Designing an antibody Fv against a Cytophagales type 11 methyltransferase

The target, methyltransferase type 11 from Cytophagales (possibly one domain of it): MVEVFKTNISRNHQAERMVILLRKAFPVYQVNFDLEDCDKILRVKTRNIAVDPDNIIQIFTDYGFKCEVLADTVHEV

The starting Fv: VH: QVQLVQSGAEVKKPGASVKVSCKASGYTFDDYIIHWVRQAPGQGLEWMGWIDPYLDQINFAQIFQGRVTLTRDTSISTAYMDLNRLKSDDTAVYYCARGMGSTIPLHPHVMDVWGAGTTVTVSS VL: DIQMTQSPSSLSASVGDRVTITCQASQDISNRLNWYQQQPGKAPKLLIYDASTLHTGVPSRFSGSGSGTDFTFTISSLQPEDIGTYYCQQRRNGITFGGGTKLEIK

Predicted complex (target, then binder):
Amino acid sequence: MVEVFKTNISRNHQAERMVILLRKAFPVYQVNFDLEDCDKILRVKTRNIAVDPDNIIQIFTDYGFKCEVLADTVHEV
Amino acid sequence: QVQLVQSGAEVKKPGASVKVSCKASGYTFDDYIIHWVRQAPGQGLEWMGWIDPYLDQINFAQIFQGRVTLTRDTSISTAYMDLNRLKSDDTAVYYCARGMGSTIPLHPHVMDVWGAGTTVTVSS
Amino acid sequence: DIQMTQSPSSLSASVGDRVTITCQASQDISNRLNWYQQQPGKAPKLLIYDASTLHTGVPSRFSGSGSGTDFTFTISSLQPEDIGTYYCQQRRNGITFGGGTKLEIK
């Protein structure tokens, strides 16, 4: 499972903080940022468990950032 | 032992500024958000703002816009709250509190450890 | 802004009584509500977070329930040390405390 989020994370130091927090909150999720993308992308991967986007979004909101689910990226060619 | 130790009582005149300190011990200061909450005499709790010491990032209540500054010094594990242009209705006990953040699930806006409070009196 | 309305503003009860305090949010806050106790002359103390989860070390006579807009805090058998003021606090969007409920022992 892969979920993709648009964020307003603009600096590497911010992304490092959020990775630490997301890994603590969801130890089974694999997370990475693509800050070169204009949408400041967060990718969340799991093997067999569905990603819960509301709890991810809440962590961003709690730390003063924006986060929203992007439309299905699987169809991009 | 996790502790938040606040600076001593302050007496101020209207128009002055105050800076309250909150020294953390017994945990990794940068890992936890610090909240500031005040309580006027005989009144309820009023949230003022928070700071993330890791990012030096703040958020505060709109009613304090332009009057409150939240800072920290990570080398001495201390957070600060500055309130300027003081009015008599700023007379209150000012608390710092730690957000609960190192356990699963993360709850940075659940205040699990509180300082003892700092009384600020603003009188003409 | 999410407003939090607590009821009652004060109450008096006897040792052993069941005490119930309510908190109402002006909009849906899911389960993102905390309860604090403030004894006279002391700092607030966390009792319950996320509506119903007891904080570590809090006695089991304290409980919380609810979701959405309506929340209840209960002391199953009041003890003398339970005097003080009780506050709810939402964390869904921003941070807002309720007005408090002052609890006295008869």

The site is mostly helical. A hydrophobic patch of target Leu21, Ala25, Tyr63 and Phe65 is accompanied by basic Arg17 and Lys24 and acidic Asp54 and Asp62. Binder residues are marked VH or VL and numbered sequentially along each chain; unmarked residues are the target's. All structures and binding effects here are computed, not measured.

1. VH Ile33 rests on Tyr63, VL Arg32 bonds with Asp54, Asn55 and Gln58, and VH Asp31 and VH Ser102 graze the target. Does VH Asp31Ile + VH Ile33Thr + VH Ser102Lys + VL Arg32Ser reduce affinity? Yes, predicted affinity falls sharply. VH Ile31 gains a backbone hydrogen bond to Arg17, but VH Thr33 hardly reaches Tyr63 and VL Ser32 loses contact. Together, these losses may explain the fall.

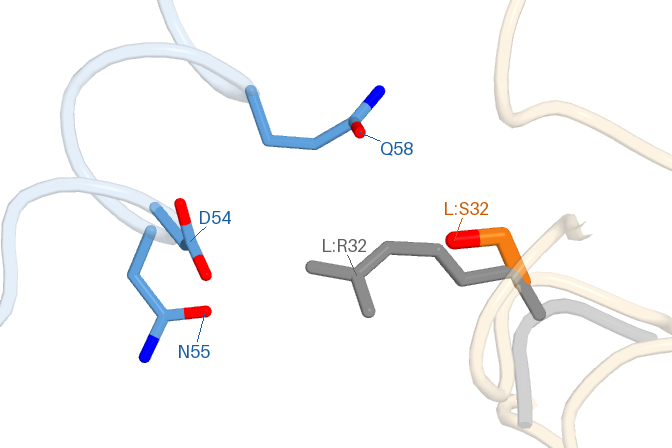
VL Arg32Ser near Asp54, Asn55 and Gln58, with the old side chain gray, the new one orange and target residues blue. Here and below, any dashes link polar atoms that lie close in one sampled model; the text follows the consensus of the predictions, so the two can differ.

2. VH Tyr54 lies against His13 and Arg17, and VH Leu106 against Leu21 and Ala25. How would VH Tyr54Phe + VH Leu106Phe change engagement? Modelled engagement is about the same. VH Phe54 adds Glu16 and Ile20, while VH Phe106 meets Leu21, Lys24 and Tyr63. Both positions seem to accommodate a nonpolar ring.

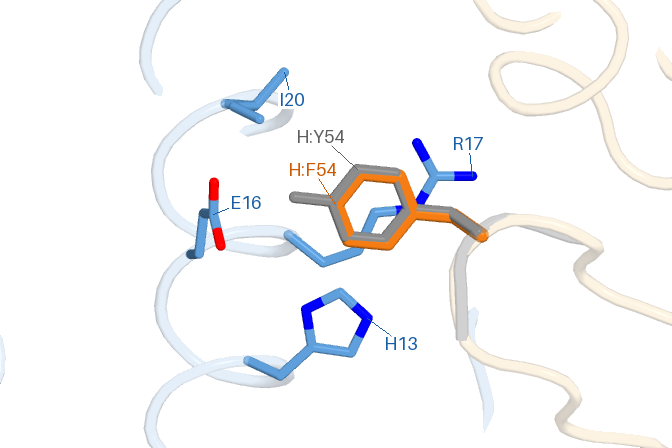
VH Tyr54Phe with His13, Glu16, Arg17 and Ile20.

3. VH His109 hydrogen-bonds to the Asp62 backbone, and VH Leu106 touches Leu21 and Ala25. How would a binder carrying VH Leu106Phe + VH His109Lys fare? Likely far worse. VH Phe106 adds Tyr63, and VH Lys109 trades the hydrogen bond for a salt bridge to Asp62. Since variant 2 tolerates VH Phe106, suspicion falls on losing the histidine.

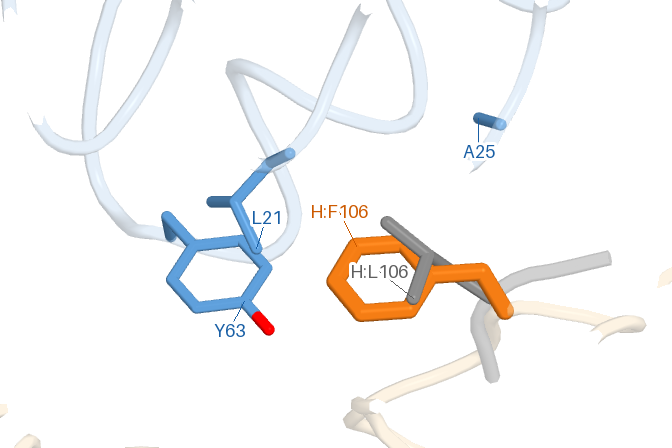
VH Leu106Phe with Leu21, Ala25 and Tyr63.

4. VH Asp52 forms a salt bridge with Arg17, whereas VH Asp31, VH Ile58 and VH Ser102 make little or no contact. Should we expect improvement from VH Asp31Glu + VH Asp52Asn + VH Ile58Thr + VH Ser102Leu? No, expect a steep decline. The variant cannot be placed reliably on the target, so contacts offer no explanation.

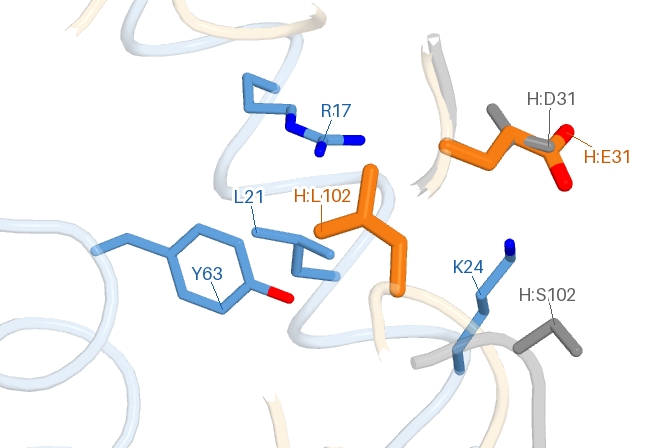
VH Ser102Leu + VH Asp31Glu laid onto the earlier design's pose, with Arg17, Leu21, Lys24 and Tyr63.

5. VH Gln57 bonds to the Tyr63 backbone and touches Phe65; VL Arg32 engages Asp54, Asn55 and Gln58. Does VH Gln57Ile + VL Arg32Asn reduce affinity? No, predicted affinity hardly moves. VH Ile57 keeps only Phe65, and VL Asn32 has no lasting contact. Those polar bonds appear dispensable here, unless the isoleucine compensates.

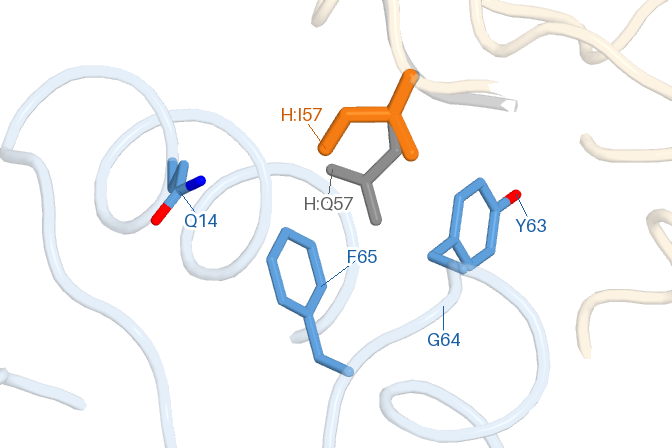
VH Gln57Ile with Gln14, Tyr63, Gly64 and Phe65.

6. VH Tyr32 grazes Arg17, VH Ile104 touches Lys24, and VH Pro108 and VH His109 sit on Asp62. How would VH Tyr32Glu + VH Ile104Tyr + VH Pro108Trp + VH His109Val change engagement? It weakens in the model. VH Trp108 retains the proline's partners, but VH Tyr104 leaves Lys24 and VH Val109 lacks the bond to the Asp62 backbone. That last loss echoes variant 3 and may contribute.

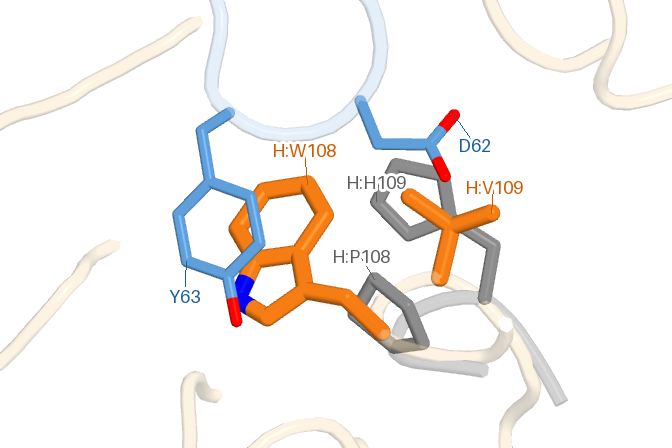
VH Pro108Trp + VH His109Val with Asp62 and Tyr63.

7. VH Asp52, VH Tyr54 and VH Leu55 all contact Arg17, while VH Ile104 meets Lys24. How would VH Asp52Asn + VH Tyr54Arg + VH Leu55Lys + VH Ile104Val fare? Likely worse than the best design so far. The salt bridge disappears, two positive side chains approach Arg17, and VH Val104 loses Lys24. Repulsion and lost packing are plausible causes.

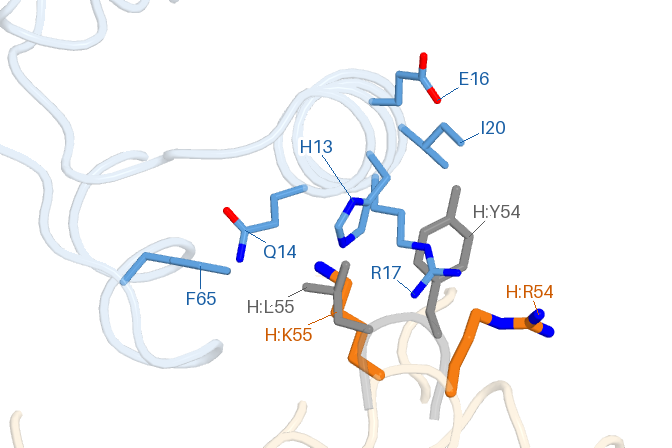
VH Leu55Lys + VH Tyr54Arg with His13, Gln14, Arg17 and Phe65.

8. VH Leu106 touches Leu21 and Ala25, and VL Arg92 bonds with Asp54 and Gln58. Should VH Leu106Glu + VL Arg92Lys improve the binder? No, expect no meaningful change. VH Glu106 bonds with Lys24 and Tyr63, VL Lys92 holds Gln58 through a backbone hydrogen bond, and VL Arg32 gains a salt bridge to Asp62. New polar contacts may offset those lost.

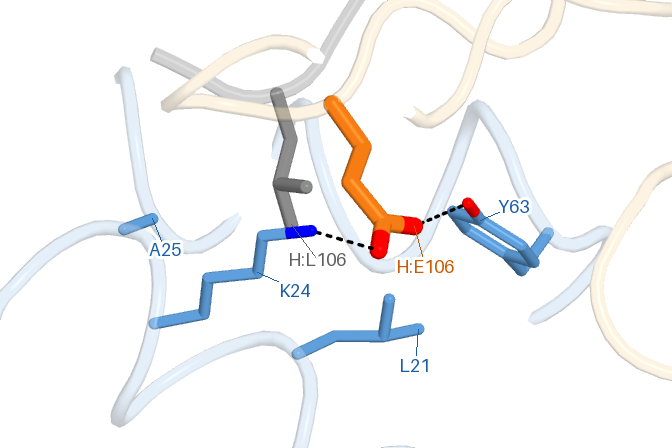
VH Leu106Glu with Leu21, Lys24, Ala25 and Tyr63.

9. VH Tyr32, in CDR-H1, only brushes Arg17. Does VH Tyr32His reduce affinity? No, computed affinity stays about level. The histidine makes no stable contact, suggesting a peripheral position.

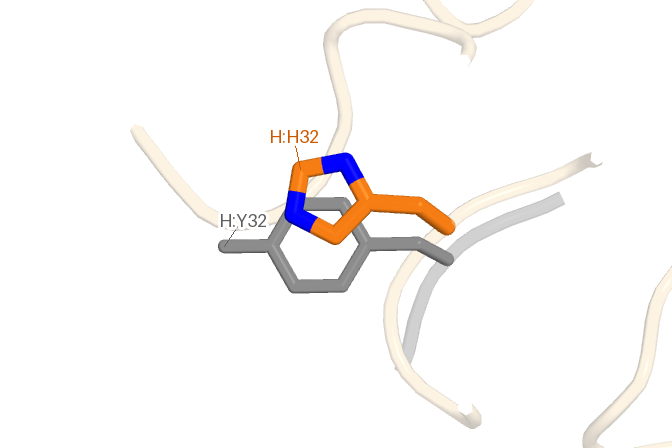
VH Tyr32His, with no target residue close enough to draw.

10. VH Tyr54 touches His13 and Arg17, VH Leu106 meets Leu21 and Ala25, VL Arg91 pairs with Asp62, and VH Asp112 has no target partner. How would VH Tyr54Val + VH Leu106Tyr + VH Asp112Ala + VL Arg91Tyr change engagement? Predicted engagement weakens greatly. VH Val54 loses contact, VH Tyr106 meets Ala25 and Ile59, and VL Tyr91 turns to Gln58. Lost packing around His13 may matter, as might an indirect effect on CDR-H3 shape.

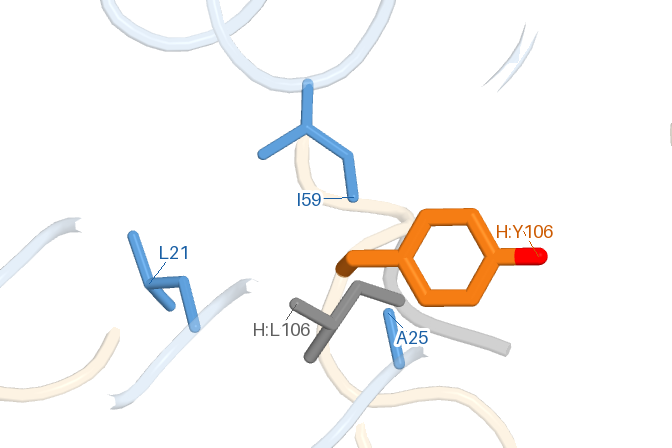
VH Leu106Tyr with Leu21, Ala25 and Ile59.

11. VH Leu55 nestles among His13, Gln14, Arg17 and Phe65, and VH Ile104 lies on Lys24. How would VH Leu55Phe + VH Ile104Val fare? Likely worse. VH Phe55 reaches Met18, Leu21 and Tyr63, but VH Asp52 and VH Gln57 lose their polar bonds, and VH Val104 again misses Lys24. The ring may displace CDR-H2, or the valine may be too short.

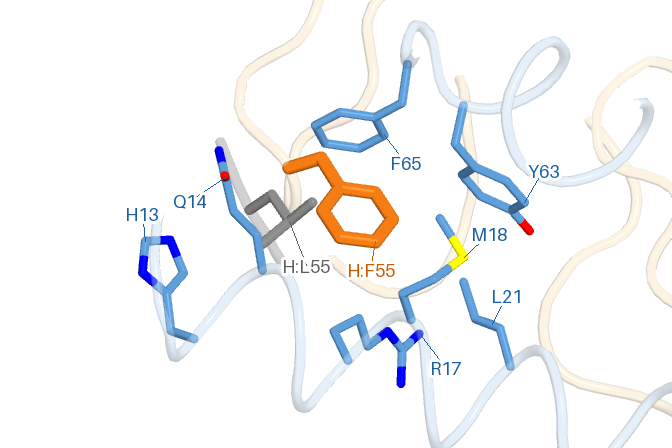
VH Leu55Phe with Arg17, Met18, Leu21, Tyr63 and Phe65.

12. VH Asp30 grazes Arg17, and VH Tyr54 leans on His13 and Arg17. Should we expect improvement from VH Asp30Leu + VH Tyr54Asp? No, expect much the same binding. VH Leu30 stays marginal, while VH Asp54 hydrogen-bonds to His13 and pairs with Arg17. Charge attraction may stand in for the ring.

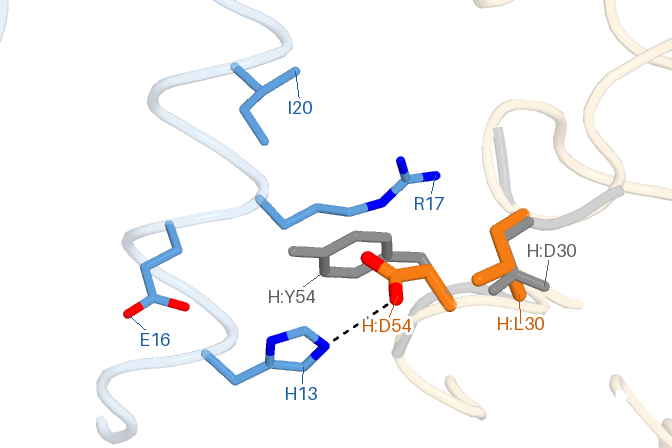
VH Tyr54Asp + VH Asp30Leu with His13, Glu16, Arg17 and Ile20.

13. VH Asp31 and VH Ser102 skim Lys24, VL Arg91 pairs with Asp62, and VL Asn93 lacks lasting contact. Does VH Asp31Glu + VH Ser102Gly + VL Arg91Tyr + VL Asn93Ser reduce affinity? No, predicted affinity is largely unchanged. VH Glu31 gains a salt bridge to Lys24 as VL Tyr91 gives up the one to Asp62. Either they balance or neither matters much.

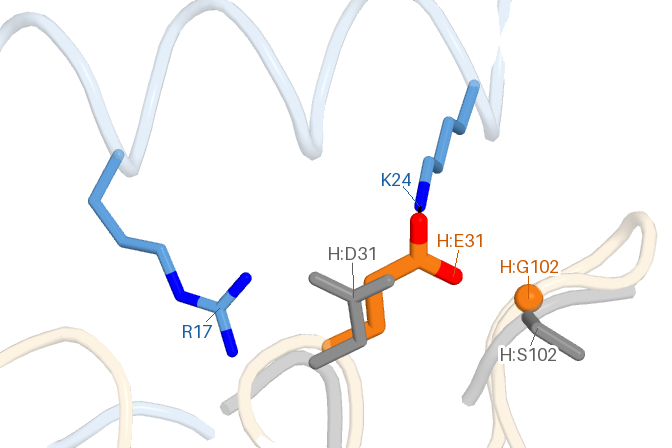
VH Asp31Glu + VH Ser102Gly with Arg17 and Lys24.

14. VL Arg91, in CDR-L3, forms a salt bridge with Asp62. How would VL Arg91Asp change engagement? Predicted engagement strengthens, making this the best design so far. VL Asp91 scarcely reaches Asp62, which pairs with VL Arg32 instead. That pairing brings no net gain in variant 8, so relief of crowded positive charge among the VL arginines may also be involved.

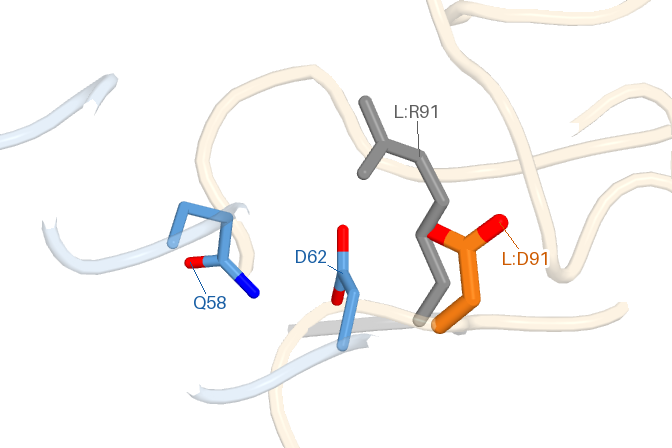
VL Arg91Asp with Gln58 and Asp62.

15. With VL Asp91 retained, VH Leu106 touches Leu21, Ala25 and Ile59, while VH Tyr32, VH Ser102 and VL Arg92 only graze the target. How would VH Tyr32His + VH Ser102Leu + VH Leu106Phe + VL Arg92Lys fare? Likely better, and all four substitutions carry forward. VH Phe106 covers Leu21 and Lys24, VH Leu102 brushes Leu21 and Tyr63, and VL Lys92 hydrogen-bonds to Gln58. Fuller hydrophobic cover and the Gln58 bonds may help, though neither is isolated.

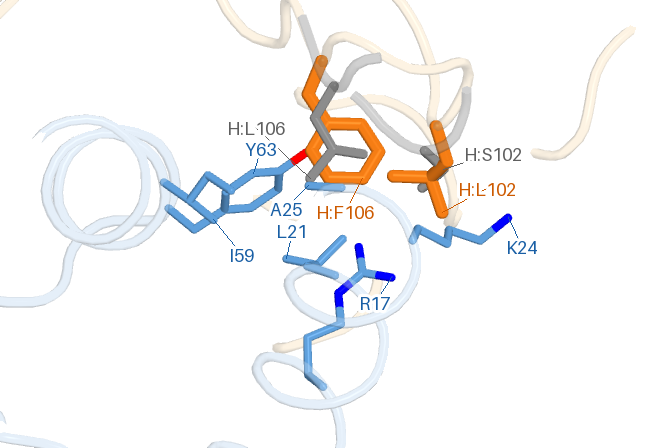
VH Leu106Phe + VH Ser102Leu with Leu21, Lys24, Ala25, Ile59 and Tyr63.

16. VH Asp30 skims Arg17, and VH Phe106 now rests on Leu21 and Lys24. Should VH Asp30Ser + VH Phe106Tyr improve the binder? No, expect little change, so neither is kept. VH Tyr106 bonds to the Leu21 backbone and touches Ile59 in place of Lys24, apparently an even exchange.

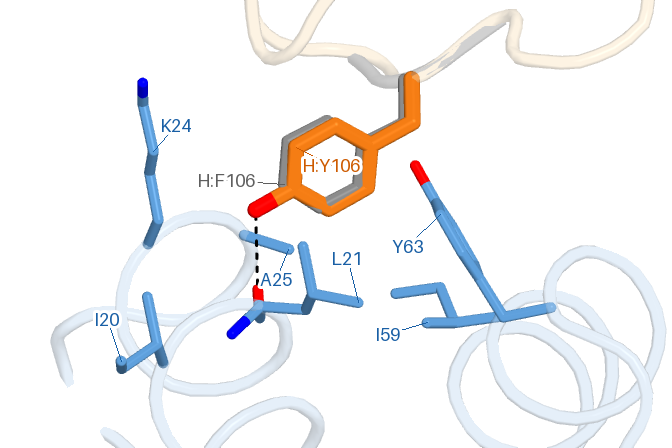
VH Phe106Tyr with Leu21, Lys24, Ile59 and Tyr63.

17. VH Tyr54 now lies on Arg17, while VH Gln57 bonds to the Gly64 backbone and touches Phe65. Does VH Tyr54Asp + VH Gln57Leu reduce affinity? Yes, predicted affinity drops. VH Asp54 pairs with Arg17, and VH Leu57 meets Gly64 and Phe65 without the hydrogen bond. Variants 5 and 12 tolerate similar changes, so the contacts do not fully explain this.

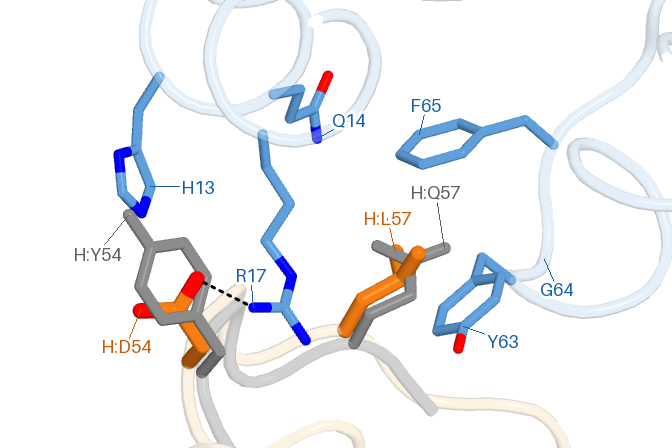
VH Gln57Leu + VH Tyr54Asp with His13, Arg17, Gly64 and Phe65.

18. VH Asp52 pairs with Arg17, and VH Ile104 touches Lys24 and Ala25. How would VH Asp52Ser + VH Ile104Phe change engagement? Modelled engagement strengthens, and both are kept. VH Phe104 retains the same partners. The salt bridge goes, but VH Tyr54 reaches Leu21, and it and VH Leu55 gain backbone hydrogen bonds to Arg17 and Gln14, respectively. A resettled CDR-H2, the broader ring, or both may be responsible.

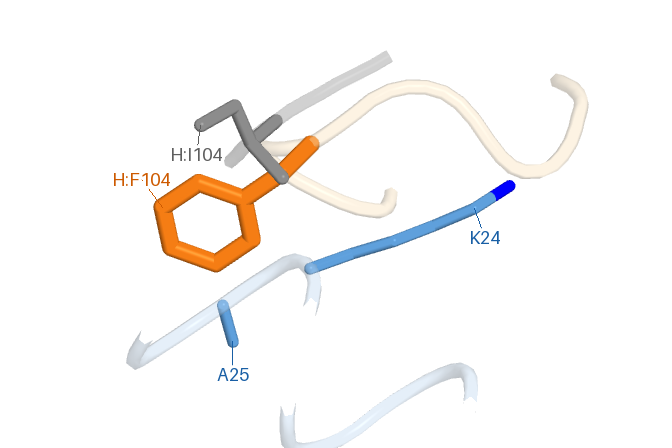
VH Ile104Phe with Lys24 and Ala25.

Variant 18 is the best overall, with a confidently modelled interface and far better predicted binding than the start. It carries VH Tyr32His + VH Asp52Ser + VH Ser102Leu + VH Ile104Phe + VH Leu106Phe + VL Arg91Asp + VL Arg92Lys.

Its sequence: VH: QVQLVQSGAEVKKPGASVKVSCKASGYTFDDHIIHWVRQAPGQGLEWMGWISPYLDQINFAQIFQGRVTLTRDTSISTAYMDLNRLKSDDTAVYYCARGMGLTFPFHPHVMDVWGAGTTVTVSS VL: DIQMTQSPSSLSASVGDRVTITCQASQDISNRLNWYQQQPGKAPKLLIYDASTLHTGVPSRFSGSGSGTDFTFTISSLQPEDIGTYYCQQDKNGITFGGGTKLEIK

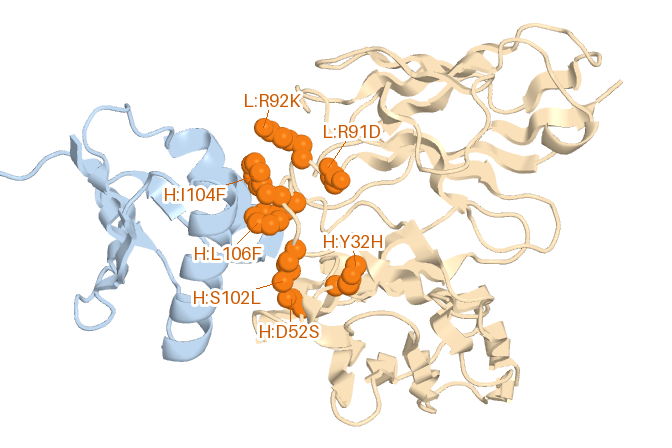
The final complex, with the target pale blue, the binder pale orange and side chains that differ from the start as orange spheres.

The predictions favor hydrophobic cover over Leu21, Lys24 and Ala25, supplied by leucine at VH 102 and phenylalanines at VH 104 and VH 106, while VH Ile33, VH Trp50 and VH Pro108 surround Tyr63. In CDR-H2 they favor an aromatic VH 54 and a leucine at VH 55 against Arg17, with VH Asp56 pairing with Arg11 and VH Gln57 bonding to target backbone. Around Asp62 and Gln58 they favor VH His109, VL Arg32 and VL Lys92, alongside aspartate at VL 91, the only gain traced to a single substitution. Judging from combined substitutions, they disfavor positive charge beside Arg17, valine at VH 54 or VH 104, and replacing VH His109. An extra salt bridge is no guarantee of better predicted binding.